Mutational analysis of a minibinder against protein sll1483

The target was the bacterial protein sll1483, with the sequence: MKTAARIVAFTALTGFALGMPTVAMAEMETTEKSAVVSQAATDSAMTIVEVAAGNETFSTLVAAVKAADLVEALSAEGPFTVFAPTNDAFAALPAGTVESLLLPENKDKLVKILTYHVVPGKITAAQVQSGEVASLAGEALTFKVKDGKVKVNKATVISADVDASNGVIHVIDQVILPPM

The starting design was a minibinder of 94 residues: SSLRAFRAQLKLYYMALSQLARRFENAPPDERRRIARSFRRILRYFIRFLRRYERALRERGGSEELREFLRDFYEMKSAFREPRRLFRRLLRRQ

All structures and outcomes described here were computed, and no affinity was measured.

The first mutant carried F73Y in the binder's third helix, where Phe73 had no steady contact with the target. Relative to the starting design, predicted binding persisted unchanged. Tyr73 also found no steady partner, so its hydroxyl presumably had little to add. The pose shifted and binder Arg41 left target Val133. The starting sequence remained the working design.

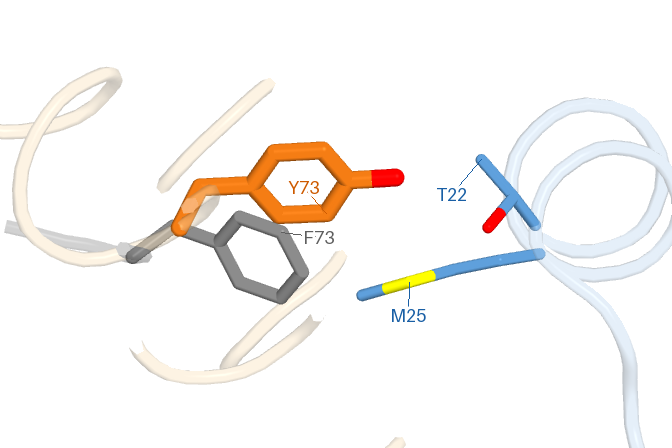
F73Y near target Thr22 and Met25, with the old binder laid onto the new pose, the old side chain in gray, the new one in orange and target residues in blue. Each close-up shows one of several predicted models, with close polar atoms joined by dashes; only those that persist from model to model count as bonds in the text.

Y13E/R51W altered the first and second helices. Tyr13 had rested on target Pro120 and Leu136, and Arg51 had formed a salt bridge with target Glu32. The mutant was predicted to be on par with the working design and was not kept. Glu13 only grazed Leu136, Trp51 lay against Glu32 without a charge pairing, and binder Gln9 lost its hydrogen bond to the target Glu77 backbone. The old contacts seemed dispensable, although opposing effects could have cancelled.

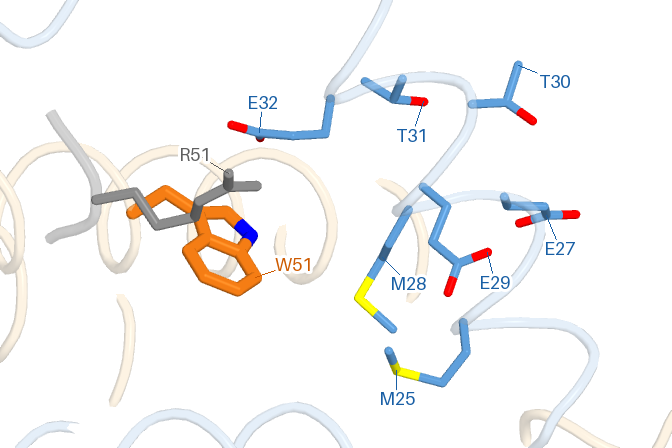
R51W beside target Met25 and the stretch from Glu27 to Glu32.

Q9L replaced a first-helix glutamine that lay against target Ala76, Gly78 and Phe80 and hydrogen-bonded to the backbone of Glu77 and Gly78. It rendered the binder more potent in the prediction, and this mutant became the working design. Leu9 retained Ala76 and Phe80. As the pose shifted, binder Leu12 exchanged target Leu136 for Leu70 and Thr115, and binder Ile42 reached target Pro120. A nonpolar side chain probably suited this hydrophobic patch well enough to outweigh the lost hydrogen bonds.

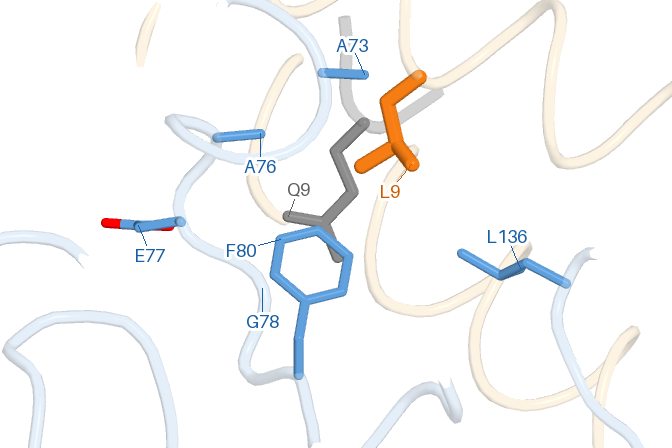
Q9L among target Ala73, Ala76, Glu77, Gly78, Phe80 and Leu136.

Q19R lay further along the first helix, where Gln19 touched target Gly138 and hydrogen-bonded to Glu139. Computed binding stayed about level, and the mutation was set aside. Arg19 formed a salt bridge with Glu139 but also pressed against the positively charged target Lys112, so repulsion may have offset the attraction.

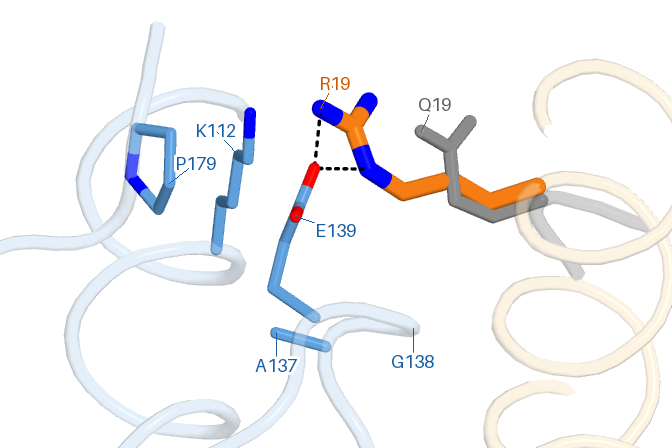
Q19R with target Lys112, Ala137, Gly138, Glu139 and Pro179.

A16Y enlarged a first-helix alanine that sat against target Leu136. The resulting binder was predicted to be far inferior to the working design and was discarded. It could not be placed on the target with confidence, so its contacts were unknown. The helix probably approached the target too closely here to accommodate an aromatic ring.

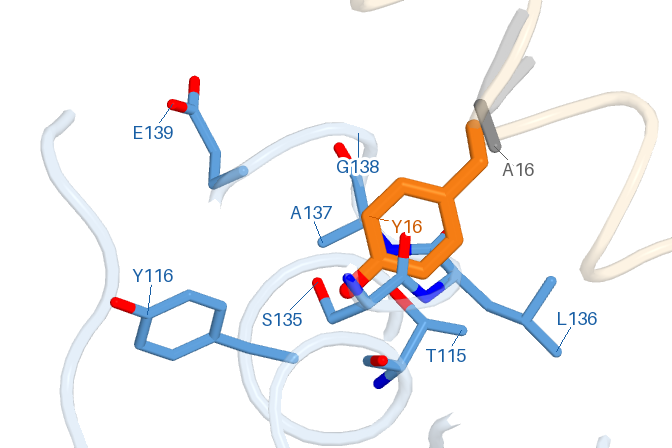
A16Y laid onto the earlier design's pose, near target Thr115, Tyr116 and Ser135 to Glu139.

R84D reversed the charge of a third-helix residue that had leaned on target Phe16. The binder was modelled as neither more nor less potent, and the working design stood. Asp84 had no steady partner, while binder Arg51 lost a salt bridge to target Glu29 and binder Phe73 left target Leu13. These contacts apparently contributed little.

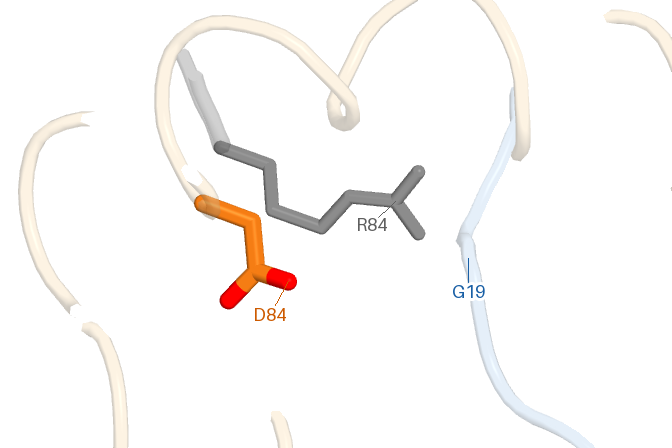
R84D near target Gly19, with the old binder laid onto the new pose.

L9D put an acidic residue where the binder's leucine had contacted target Ala76 and Phe80. Predicted binding deteriorated sharply, and Leu9 was retained. No reliable pose emerged. Burying a carboxylate against a nonpolar surface is costly, and nearby target Glu77 may have added repulsion. This fitted the order seen at the position, with leucine ahead of neutral glutamine and aspartate far behind.

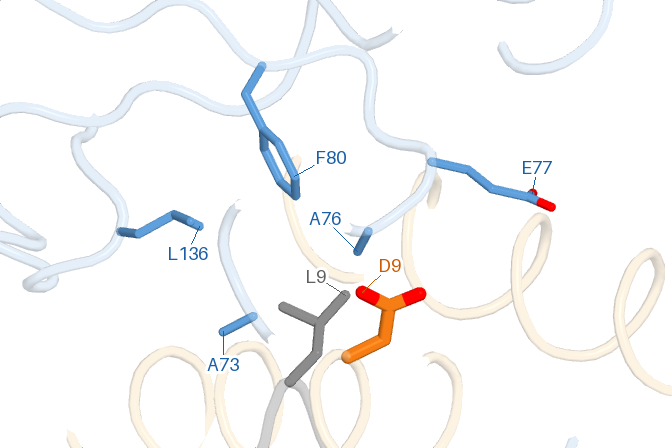
L9D with target Ala73, Ala76, Glu77, Phe80 and Leu136.

L20Q exchanged the first-helix leucine lying over target Gly138 for a polar residue of similar size. The calculation placed this mutant far below the working design, and it was dropped. Gln20 hydrogen-bonded to the Gly138 backbone, but binder Arg23 lost its own bond to that backbone. Glutamine may have displaced the arginine while giving up the nonpolar cover that leucine had provided.

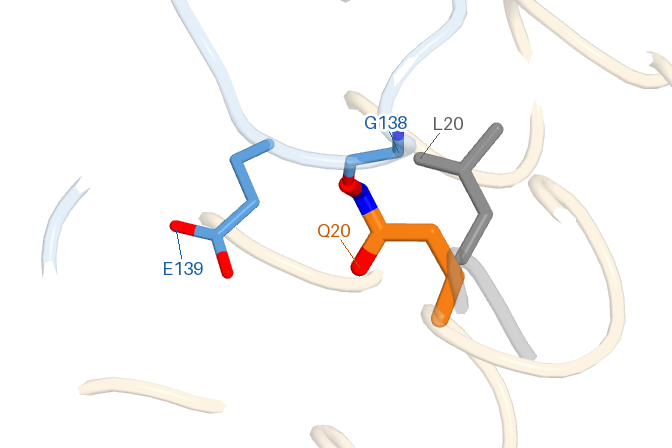
L20Q beside target Gly138 and Glu139.

D30E/S38Q changed the second helix, where Asp30 had no steady target contact and Ser38 touched target Ala134. The pair left predicted potency much as it was and was not adopted. Glu30 remained unengaged, whereas Gln38 kept Ala134 and added a hydrogen bond to target Glu132. The binder took a different pose, which made the worth of that bond hard to judge.

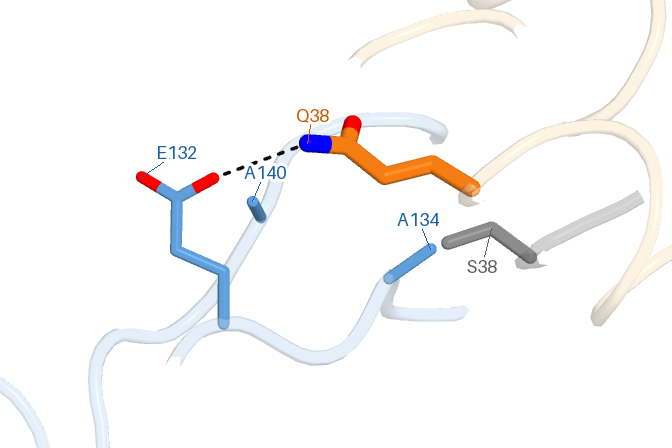
S38Q in the double mutant, with target Glu132, Ala134 and Ala140.

R52N shortened a second-helix side chain that had hydrogen-bonded to the backbone of target Gly78. Modelled binding held steady, and Arg52 stayed. Asn52 merely brushed target Glu77. Binder Met76 gained target Arg6 and Ala9, while binder Arg44 left target Met28 and binder Arg48 and Arg51 lost their salt bridges to target Glu32 and Glu29. The gains may have balanced the losses, or none mattered much.

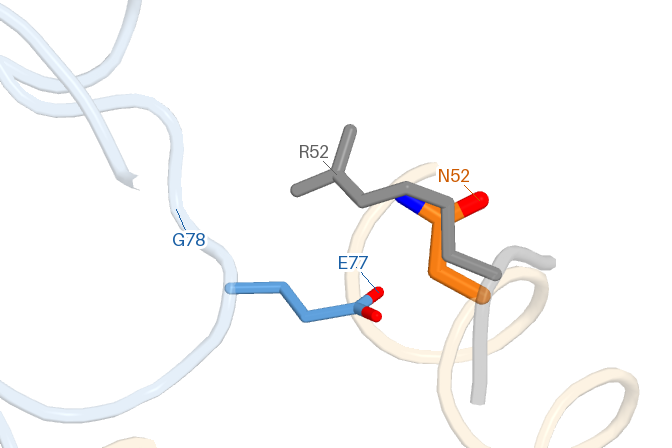
R52N near target Glu77 and Gly78, with the old binder laid onto the new pose.

S38Q was then examined alone, again replacing the serine next to target Ala134. It was expected to bind about as well as the working design and was not carried forward. Gln38 once more touched Ala134 and bonded to target Glu132, while the binder's Arg48 salt bridge and Phe73 contact lapsed. The new bond may have done little more than replace bonds to water.

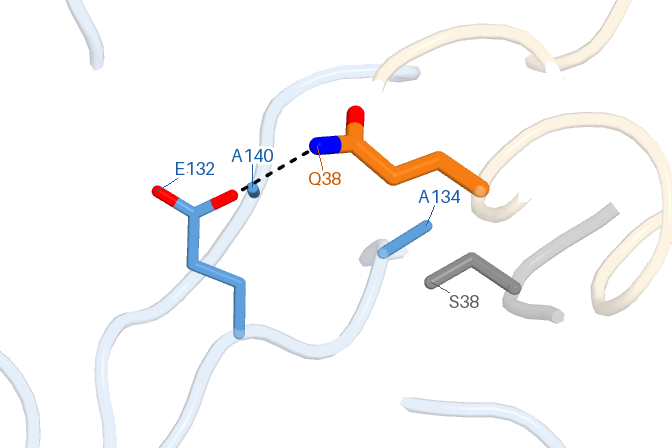
S38Q alone, with target Glu132, Ala134 and Ala140.

Q19H returned to the binder glutamine that met target Gly138 and Glu139. It made the binder neither stronger nor weaker in the prediction, and the working design was kept. His19 touched both residues and preserved the hydrogen bond to Glu139, so it plausibly served as a like-for-like substitute.

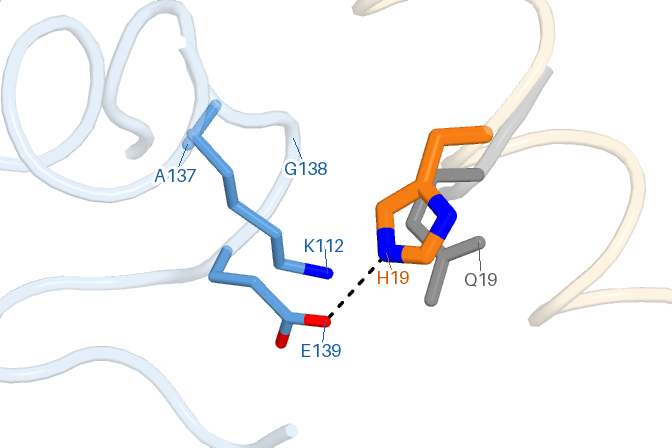
Q19H near target Lys112, Ala137, Gly138 and Glu139, with the old binder laid onto the new pose.

Q19T placed a shorter, branched residue at the same site, where glutamine had bonded to target Glu139. Computed binding was essentially unchanged, and Gln19 remained. Thr19 touched only target Gly138, and the binder's Arg44, Arg48 and Arg51 lost contacts as the pose moved. Since arginine, histidine and threonine all matched glutamine, a bond from this position to Glu139 appeared optional.

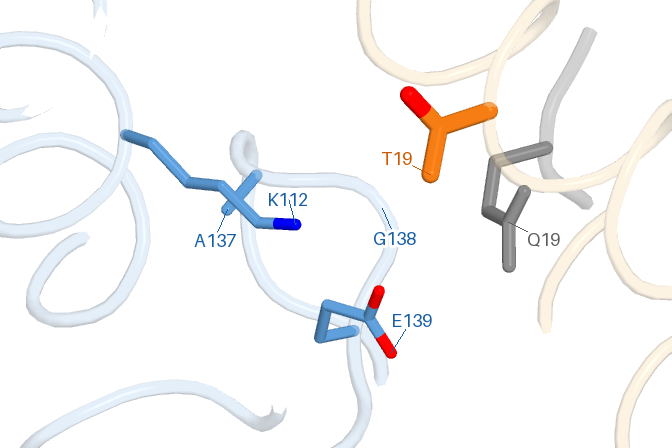
Q19T with target Lys112, Ala137, Gly138 and Glu139.

R44P lay in the second helix, where Arg44 rested against target Met28 and Glu32. The mutant was predicted to be inferior to the working design and was rejected. Pro44 made no steady contact. Binder Phe49 reached target Gly78, but binder Ile42 left target Pro120, and the Arg48 and Arg51 salt bridges disappeared. Proline lacks the backbone amide hydrogen that a helix needs, and it probably distorted this one.

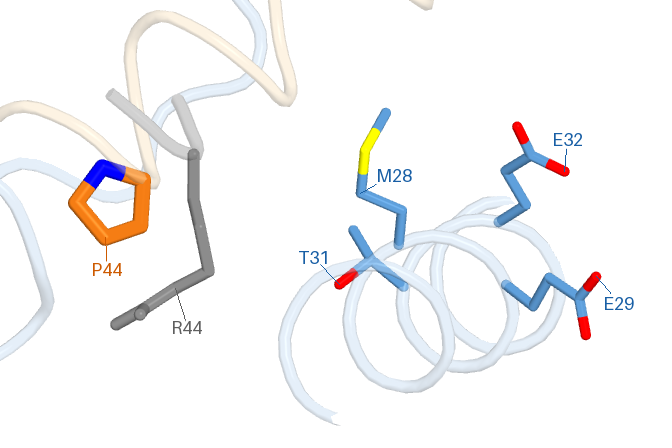
R44P with target Met28, Glu29, Thr31 and Glu32.

I47R introduced a charge at a second-helix position with no steady target contact. Predicted potency neither rose nor fell, and the mutation was not retained. Arg47 made only glancing contact with target Met20, and binder Arg51 lost its salt bridge to target Glu29. The new charge apparently found no useful partner.

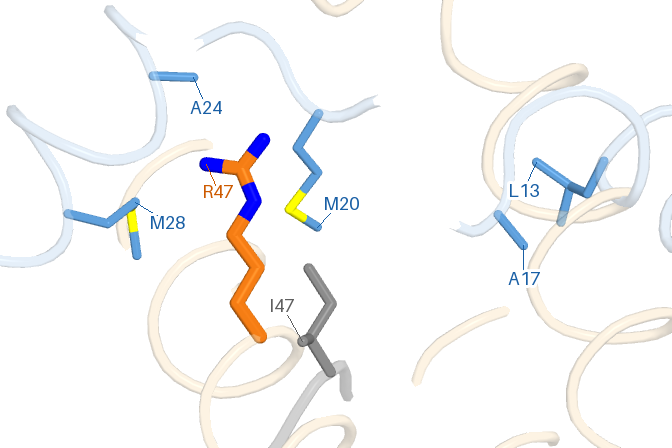
I47R near target Leu13, Ala17, Met20, Ala24 and Met28.

R44H offered another replacement for the binder arginine on target Met28 and Glu32. Modelled binding remained comparable, leaving the working design in place. His44 kept both contacts, binder Arg40 gained target Ala24, and the Arg51 salt bridge lapsed. Arginine itself was thus unnecessary, which suggested that proline had acted mainly through the backbone.

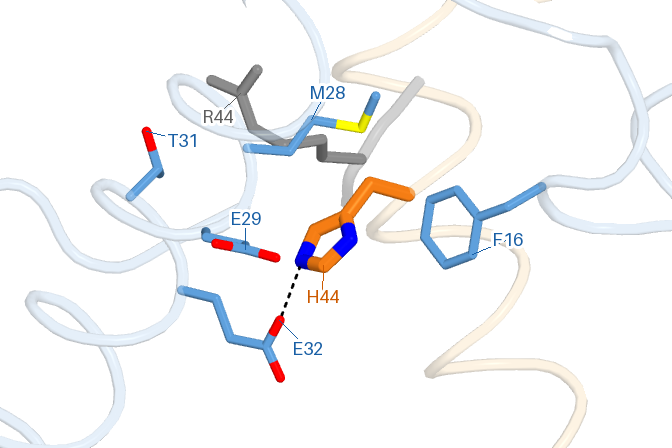
R44H with target Phe16, Met28, Glu29, Thr31 and Glu32.

L70R replaced a third-helix leucine that touched target Ala5. The mutant was computed to be on par with the working design and was set aside. Arg70 had no steady partner. Binder Leu10 gained target Ile7, while the Arg51 salt bridge and the Phe73 contact were lost. The contact with Ala5 was probably peripheral.

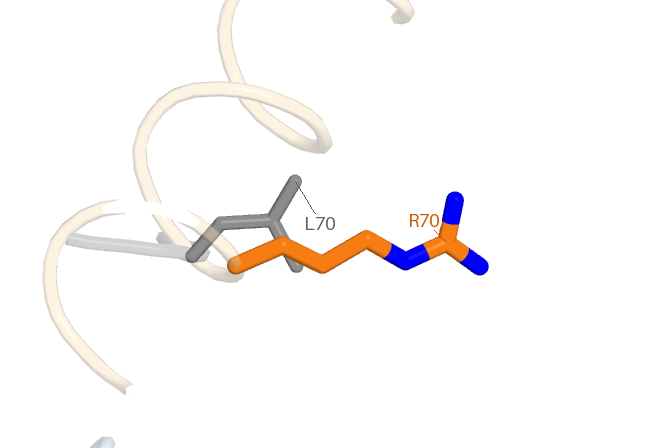
L70R with the old binder laid onto the new pose and no target residue close enough to be drawn.

S18Q/L66R combined mutations in the first and third helices. Ser18 had no steady target contact, and Leu66 only skimmed target Lys2. Together they rendered the binder more potent in the prediction, and this mutant became the working design. Neither new side chain engaged the target steadily. In the shifted pose, binder Ser1 hydrogen-bonded to the target Glu77 backbone, and the Arg48 and Arg51 salt bridges were lost. The contacts did not clearly explain the gain, and neither mutation was tested alone.

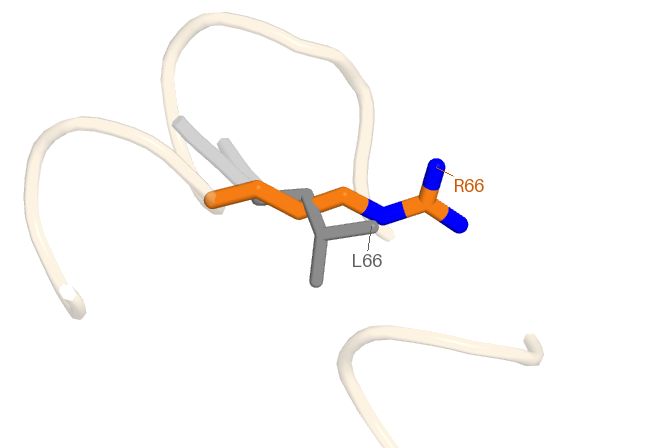
L66R with the old binder laid onto the new pose and no target residue close enough to be drawn.

The best design overall was therefore Q9L/S18Q/L66R, which had a confidently modelled interface and was predicted to bind better than the starting design. Its sequence was: SSLRAFRALLKLYYMALQQLARRFENAPPDERRRIARSFRRILRYFIRFLRRYERALRERGGSEERREFLRDFYEMKSAFREPRRLFRRLLRRQ

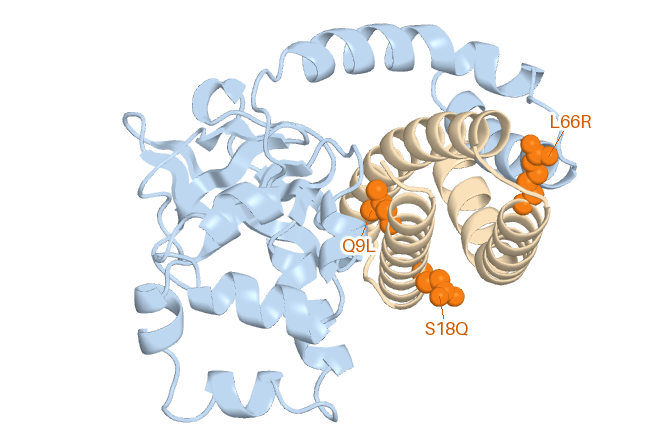
The final complex, with the target in pale blue, the binder in pale orange and the side chains that differ from the start as orange spheres.

Taken together, the predictions favored a closely fitting, largely nonpolar face on the binder's first helix. They preferred leucine at position 9 against target Ala76 and Phe80, a small residue such as alanine at position 16 against target Leu136, and leucine at position 20 over target Ala134 and Gly138. Binder Leu12 extended this face to target Leu70, Ala73 and Thr115. Around it, binder Arg23 and Arg34 paired with target Glu139 and Glu132, and binder Arg41, Ile42 and Tyr45 gathered at target Pro120, although none of these was itself mutated.

The predictions were tolerant at binder positions 19, 38 and 52 and at the third-helix sites tested singly. Added polar bonds at positions 19 and 38 brought no computed benefit, and salt bridges to target Glu29 and Glu32 appeared expendable. The changes they disfavored were a negative charge at position 9, a bulky ring at position 16, a polar amide at position 20 and a proline at position 44 within the second helix.